# Reading a nanobody interface on a DUF4142 protein

The target is a DUF4142 domain-containing protein from Gemmataceae. Its site comprises the end of a helix and the loop that follows, and the binder is a 117-residue nanobody. Nothing here is measured: structures and outcomes alike are computed predictions.

Target sequence: MFRTTKLFASVALIAIALGARADDKPAADQPFDDATFVKKAAIGGMYEVQVGKAVAPQAKNDDVKKFAEKMVKDHTTANEELKAAALSAGIPVPTKLDDKHQQKFESFKSYKGTNLDQDYVKDMVKDHEEDVALFTRASKEAKDAAIKNFATKTLPTLQKHLEMVKKLDK

Starting binder sequence: DVQLVESGGGVVQPGGSLRLSCVASGYTSGVQGYGWYRQAPGKEREKVAHIINNGKTYYADSAKGRFTISRDESKNTVYLQMNSLRPEDTAAYYCRALSSDGFGSYWGQGTLVTVSS

Numbering runs sequentially along each chain and follows no antibody scheme. At the start, Gln32 in the binder's CDR1 rests against target Leu87 and Val93 and hydrogen-bonds to the latter's backbone. In CDR2, His50, Ile52 and Tyr58 meet target Gly90, Leu87 and Ser88, respectively. In CDR3, Arg96 hydrogen-bonds to the backbone of target Gly90, Leu98 lies against that glycine, and Ser100 touches target Thr95. Framework Lys47 forms a salt bridge with target Asp144.

## The helix end and the loop beyond

Could phenylalanine in place of the binder's Ser99, with proline in place of Gly102, weaken the interaction? Unlikely; the pair is predicted to strengthen it. Position 99 only grazes target Pro92 before and after, and position 102 has no lasting contact either way. The new contact comes from binder Phe103, which settles against target Val93. Proline restricts backbone motion and may help arrange CDR3, though either edit could be responsible. Both enter the running best.

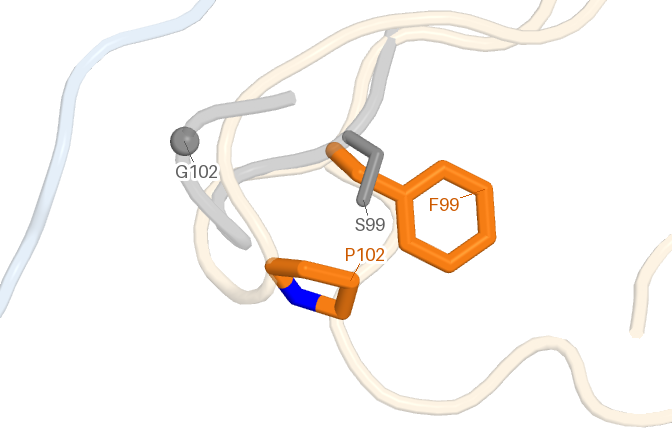
Phenylalanine in place of Ser99 and proline in place of Gly102, with old side chains gray and new ones orange; target residues, blue in close-ups, are too distant to appear here. Only one of the repeated predictions is pictured each time, with dashes for its possible hydrogen bonds; only those that persist from model to model count as bonds in the text.

Is binding lost with arginine in place of Ile52 and phenylalanine in place of Leu98? Yes, predicted binding declines sharply. In the running best, Ile52 meets target Leu87, and Leu98 covers target Gly90 and Pro92. The variant has no reliable placement, so its contacts are unknown. A charge beside a leucine, or a rigid ring against the loop, could each spoil the fit. Neither edit stays.

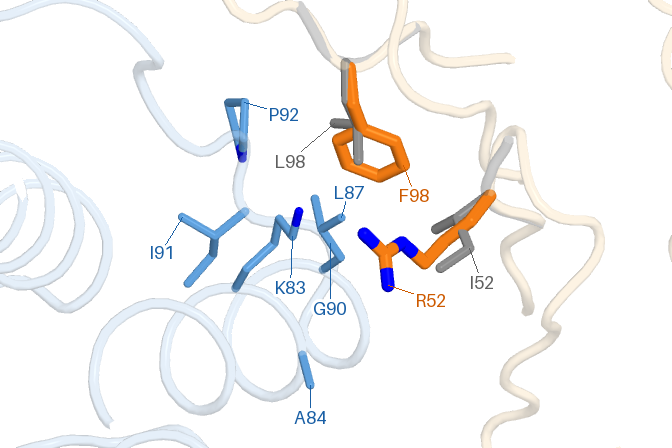
Arginine in place of Ile52 and phenylalanine in place of Leu98, overlaid on the earlier pose near target Leu87, Gly90 and Pro92.

Does methionine in place of His50, with asparagine in place of Arg96, render the binder less effective? No, it is predicted to be far more effective. His50 by now only brushes target Ser88, Ala89 and Gly90, whereas Met50 sits against Gly90. Asn96 gives up arginine's hydrogen bond to that glycine and makes no lasting contact. Glycine leaves its backbone accessible, which may suit a flexible, nonpolar methionine. The edits share the credit, and both are carried forward.

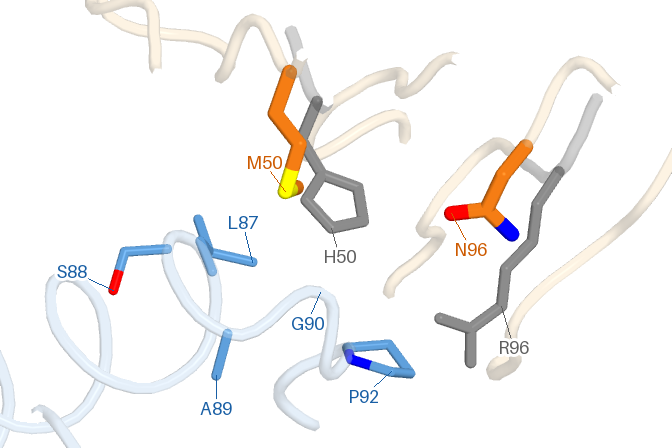
Methionine in place of His50 and asparagine in place of Arg96, with target Ser88, Ala89 and Gly90.

How does a design with aspartate in place of Tyr58 and isoleucine in place of Leu98 fare against the running best? It is predicted to fare far worse. Asp58 loses tyrosine's contact with target Ser88. Leu98 spans target Gly90, Ile91 and Pro92, while Ile98 trades Ile91 for Leu87 in a shifted pose that also brings binder Met50 against Leu87. The lost ring, the new charge or isoleucine's branching near the backbone may be costly. Both edits are dropped.

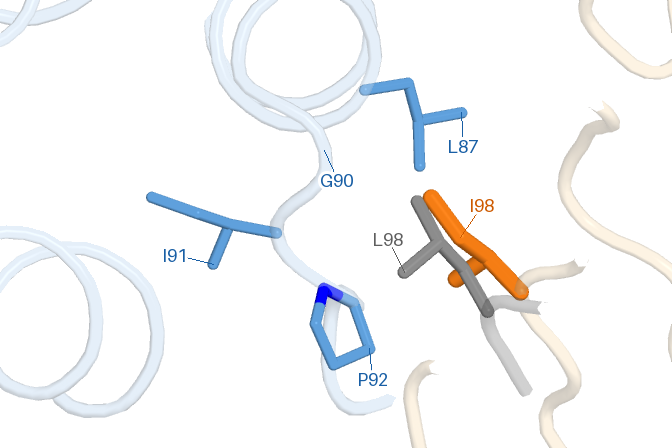
Isoleucine in place of Leu98, with target Leu87, Gly90, Ile91 and Pro92.

Should we prioritize isoleucine in place of Leu98 when it comes with tyrosine in place of Gly104? No, set it aside; predicted binding falls steeply. Leu98 normally covers target Gly90 through Pro92, and Gly104 skims that proline, but this variant cannot be placed with confidence. Two poor designs now share Ile98, suggesting that shape matters here as well as hydrophobicity. A bulky tyrosine at 104 could also crowd the loop.

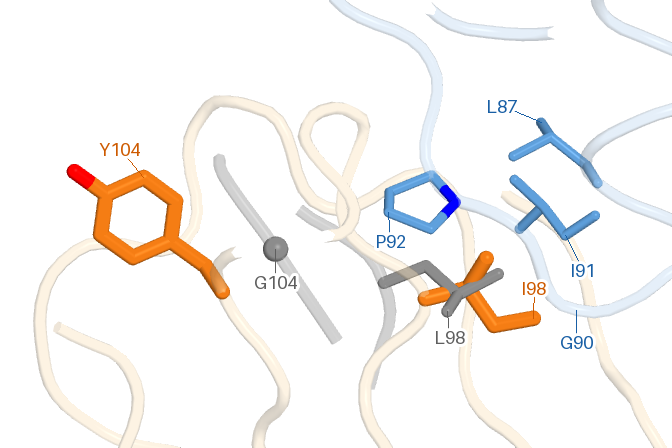
Isoleucine in place of Leu98 and tyrosine in place of Gly104, overlaid on the earlier pose near target Gly90, Ile91 and Pro92.

## Around the target's Leu87

What happens to complex formation with valine in place of Gln32 and glutamate in place of Ser100? It is predicted to be about unaffected. In a different pose, Val32 still touches target Val93 but loses the backbone hydrogen bond, and it meets target Lys83 instead of Leu87. Glu100 keeps serine's contact with target Thr95 and adds a hydrogen bond to it. Gain and loss may cancel, and the running best stands.

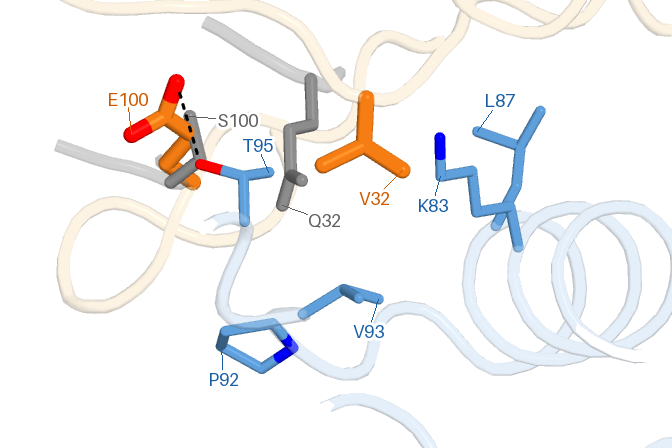
Valine in place of Gln32 and glutamate in place of Ser100, with target Lys83, Leu87, Val93 and Thr95.

Could leucine in place of both Ile52 and Tyr58 weaken the interaction? Unlikely; it is expected to stay similar. The leucines retain the respective contacts with target Leu87 and Ser88, and a shift in pose brings binder Met50 against Ser88 too. This edge of the interface seems to accept other nonpolar shapes. The edits are not kept.

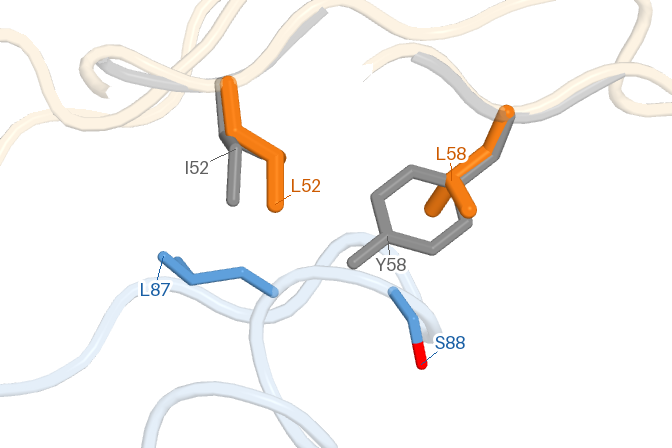
Leucine in place of both Ile52 and Tyr58, with target Leu87 and Ser88.

Is binding lost with tryptophan in place of both Ile52 and Leu98? Yes, modelled binding declines greatly. The original side chains fit against target Leu87 and the stretch from Gly90 to Pro92, respectively, and no trustworthy pose emerges for their replacements. Two large indole rings plausibly need more room than these surfaces allow. The running best is unchanged.

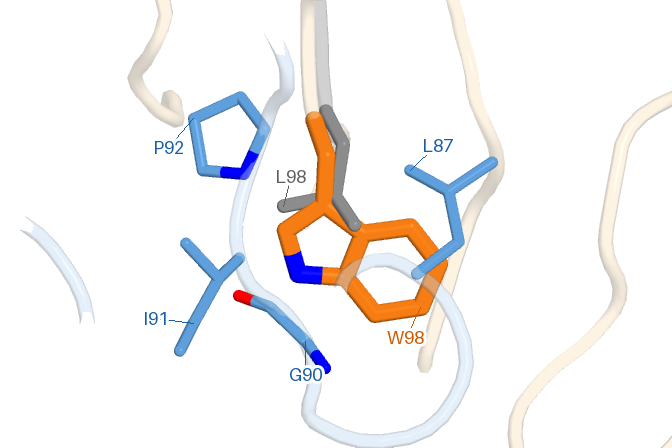
Tryptophan in place of Leu98, overlaid on the earlier pose near target Leu87, Gly90, Ile91 and Pro92.

## CDR3 along the target's proline-containing loop

Does threonine in place of Val31, with aspartate in place of Phe103, make the binder less effective? Yes, far less effective in the prediction. Position 31 has no lasting contact in either form. Phe103 lies across target Pro92, Val93 and Pro94, and aspartate loses all of that, although the shifted pose lets binder Gln32 reach Pro92. A small, charged side chain is probably a poor partner for this nonpolar patch. Neither edit is retained.

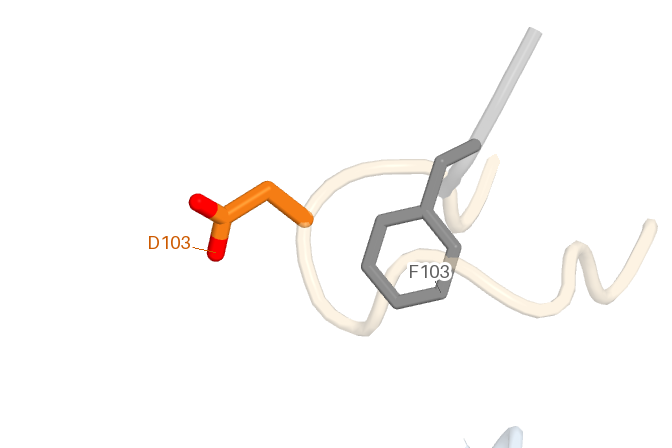
Aspartate in place of Phe103, with no target residue near enough to be drawn.

How does the binder fare with tyrosine in place of Asp101 and leucine in place of Phe103? Its computed binding is much worse. Asp101 has no steady partner to lose, whereas Phe103 covers target Pro92 through Pro94. The variant's pose is too uncertain to read. Aromatic faces often stack well on proline rings, so leucine may be an inadequate substitute, though Tyr101 could contribute to the decline. Both edits are discarded.

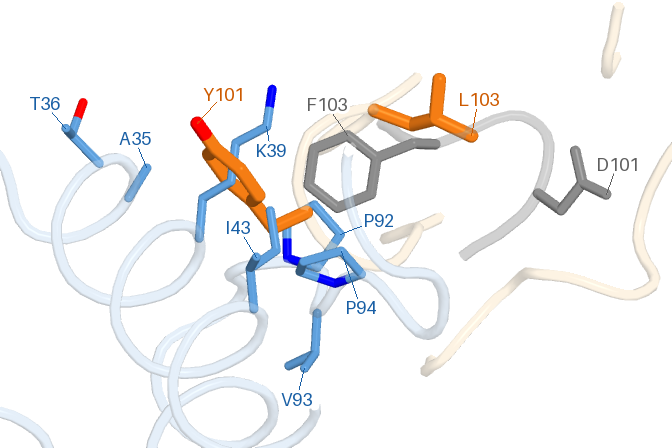
Tyrosine in place of Asp101 and leucine in place of Phe103, overlaid on the earlier pose near target Lys39, Pro92, Val93 and Pro94.

Should we prioritize asparagine in place of Tyr58 with tyrosine in place of Phe103? There is no particular reason to; predicted binding is about unchanged. Tyr103 preserves the ring's contacts with target Pro92, Val93 and Pro94, reaches target Lys39, and hydrogen-bonds to the Pro92 backbone. Asn58 keeps only a faint touch on target Ser88, which may offset those additions. The result fits a preference for an aromatic ring at 103, but neither edit goes forward.

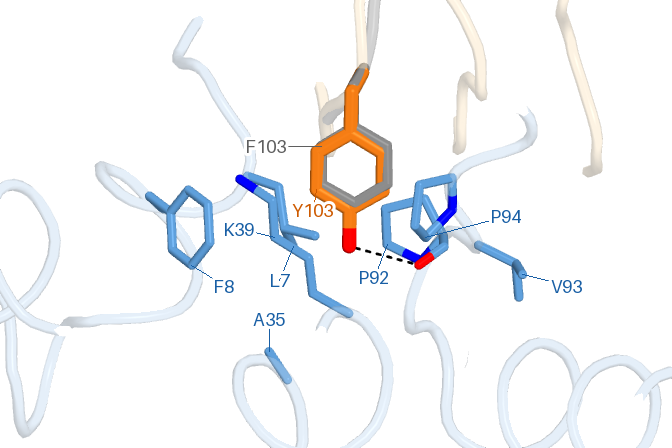
Tyrosine in place of Phe103, with target Lys39, Pro92, Val93 and Pro94.

What would you predict for complex formation with glutamate in place of Met50 and threonine in place of Leu98? It is predicted to be strongly disfavored. Both original side chains cover target Gly90, with Leu98 extending over Ile91 and Pro92. The variant finds no dependable pose. Burying a carboxylate near backbone carbonyls is generally costly, and threonine offers less nonpolar surface than leucine, so either edit could be at fault. Both are left behind.

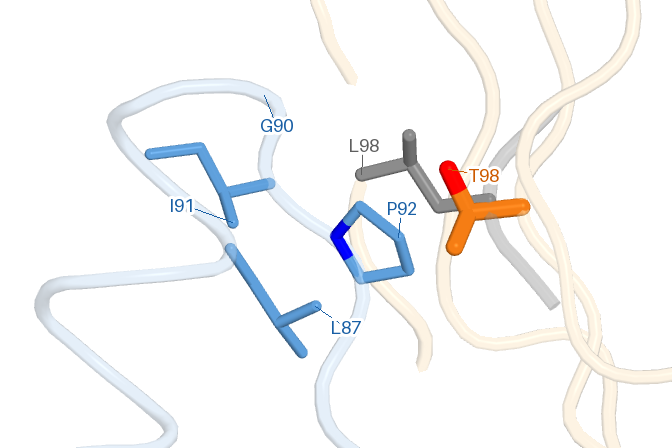
Threonine in place of Leu98, overlaid on the earlier pose near target Leu87, Gly90, Ile91 and Pro92.

## CDR2 against the helix

Could glycine in place of Ile52, with arginine in place of Tyr58, weaken the interaction? Yes, it is predicted to weaken it. Gly52 scarcely reaches target Leu87, isoleucine's partner, and binder Gln32 also loses Leu87 as the pose shifts. Arg58 maintains the contact with target Ser88. Uncovering the target's leucine is a plausible cause, though the added charge may matter too. The running best remains.

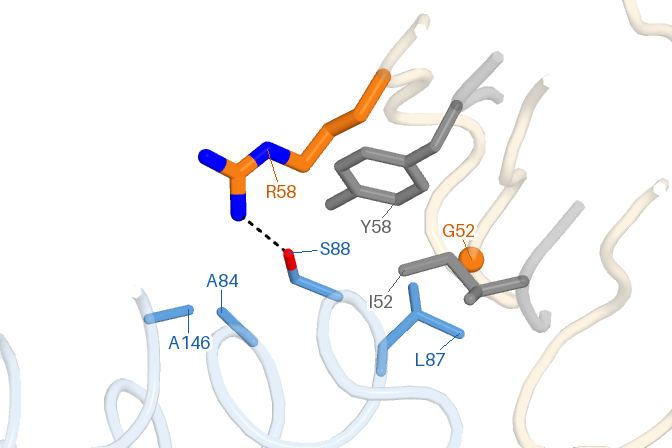
Glycine in place of Ile52 and arginine in place of Tyr58, with target Ala84, Leu87 and Ser88.

Is binding lost with histidine in place of Met50 and phenylalanine in place of Tyr58? Yes, predicted binding declines. Phe58 meets target Ser88 as tyrosine does. His50 leaves methionine's seat on target Gly90 to touch Ser88 and hydrogen-bond to its backbone, while binder Lys47 loses its own bond to that backbone. The new hydrogen bond thus comes as another disappears, and covering Gly90 may be worth more. Neither edit is adopted.

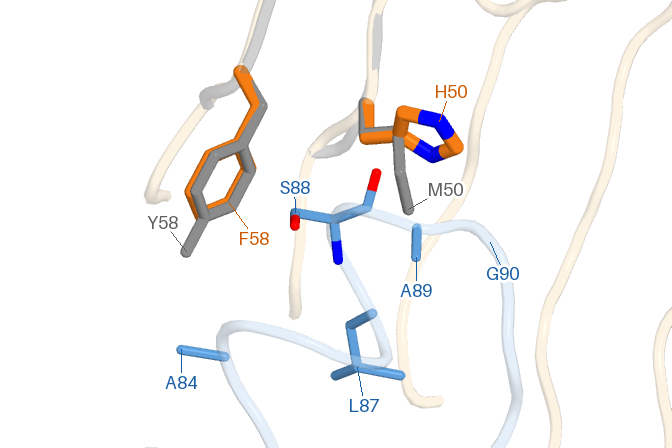
Histidine in place of Met50 and phenylalanine in place of Tyr58, with target Leu87, Ser88 and Gly90.

## The rim of the interface

Does serine in place of Phe99, with glutamate in place of Asp101, render the binder less effective? No, it is predicted to be more effective. Position 99 just grazes target Pro92 with either side chain. Asp101 has no steady contact, but in a shifted pose Glu101 forms a salt bridge with target Lys96. Glutamate's extra methylene plausibly supplies the reach, although the return to serine may also help. Both edits join the running best.

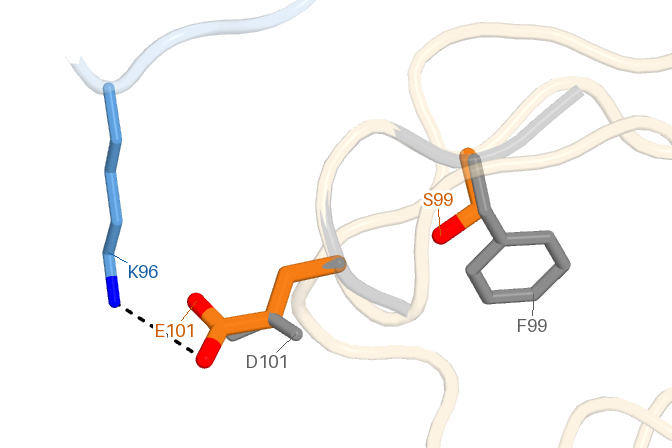
Serine in place of Phe99 and glutamate in place of Asp101, with target Lys96.

How does a design with histidine in place of Tyr58 and aspartate in place of Gly104 compare? It is predicted to fare worse. His58 still meets target Ser88, and Asp104, like glycine, only skims target Pro92. The pose shifts, and binder Leu98 loses target Ile91. The edited residues' own contacts do not explain the decline, though aspartate may restrict a backbone shape that glycine permits. The pair is dropped.

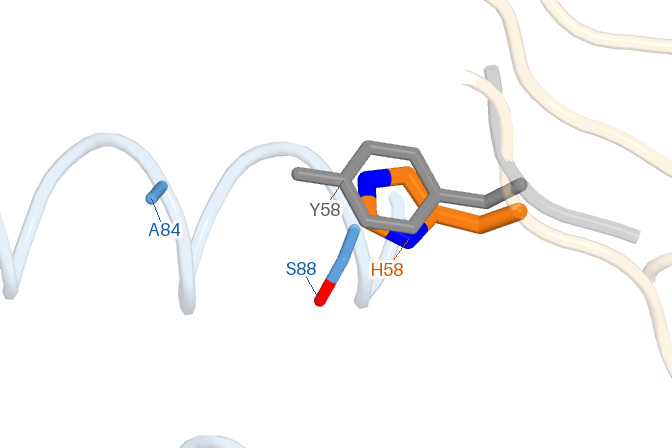
Histidine in place of Tyr58, with target Ala84 and Ser88.

Should we prioritize phenylalanine in place of Tyr58 with threonine in place of Ser105? Not especially; expected binding is about the same. Phe58 keeps target Ser88, and Thr105 brushes target Gly90 as well as the Pro92 that serine grazes. The pose shifts and binder Leu98 again loses target Ile91, so that loss alone need not be harmful. Phe58 appears tolerable, which points toward His50 as the liability in their earlier pairing. These edits are not carried forward.

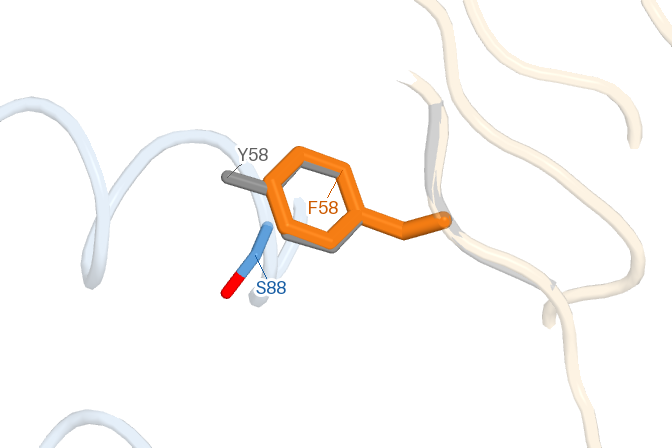
Phenylalanine in place of Tyr58, with target Ser88.

## The whole interface

The best design overall has methionine in place of His50, asparagine in place of Arg96, glutamate in place of Asp101 and proline in place of Gly102, with position 99 back to serine. It is predicted to bind far better than the start, and its interface is modelled with confidence.

Final binder sequence: DVQLVESGGGVVQPGGSLRLSCVASGYTSGVQGYGWYRQAPGKEREKVAMIINNGKTYYADSAKGRFTISRDESKNTVYLQMNSLRPEDTAAYYCNALSSEPFGSYWGQGTLVTVSS

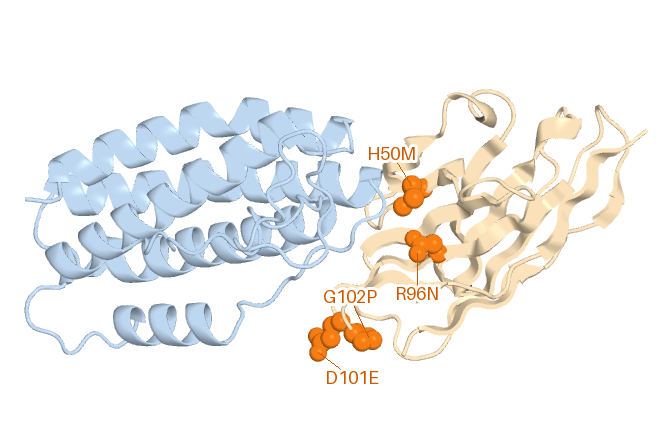
The final complex, with the target pale blue, the binder pale orange and side chains that differ from the start as orange spheres.

What, then, does this target want from a binder? The predictions favor well-fitted nonpolar cover for its helix end and loop: leucine at 98 over target Leu87 and Gly90 through Pro92, phenylalanine or tyrosine at 103 across target Pro92 through Pro94, methionine at 50 on target Gly90, and isoleucine or leucine at 52 against target Leu87. At the rim, they favor glutamate at 101, within reach of target Lys96. Binder Asn96 and Pro102 accompany predicted gains without steady contacts of their own, while position 58 accepts several uncharged side chains.

Because edits come in pairs, each preference is an inference. The predictions most consistently disfavor designs that replace Leu98, even with its isomer. They also argue against removing the ring at 103, putting glutamate or histidine at 50, and making position 52 very large, charged or as small as glycine.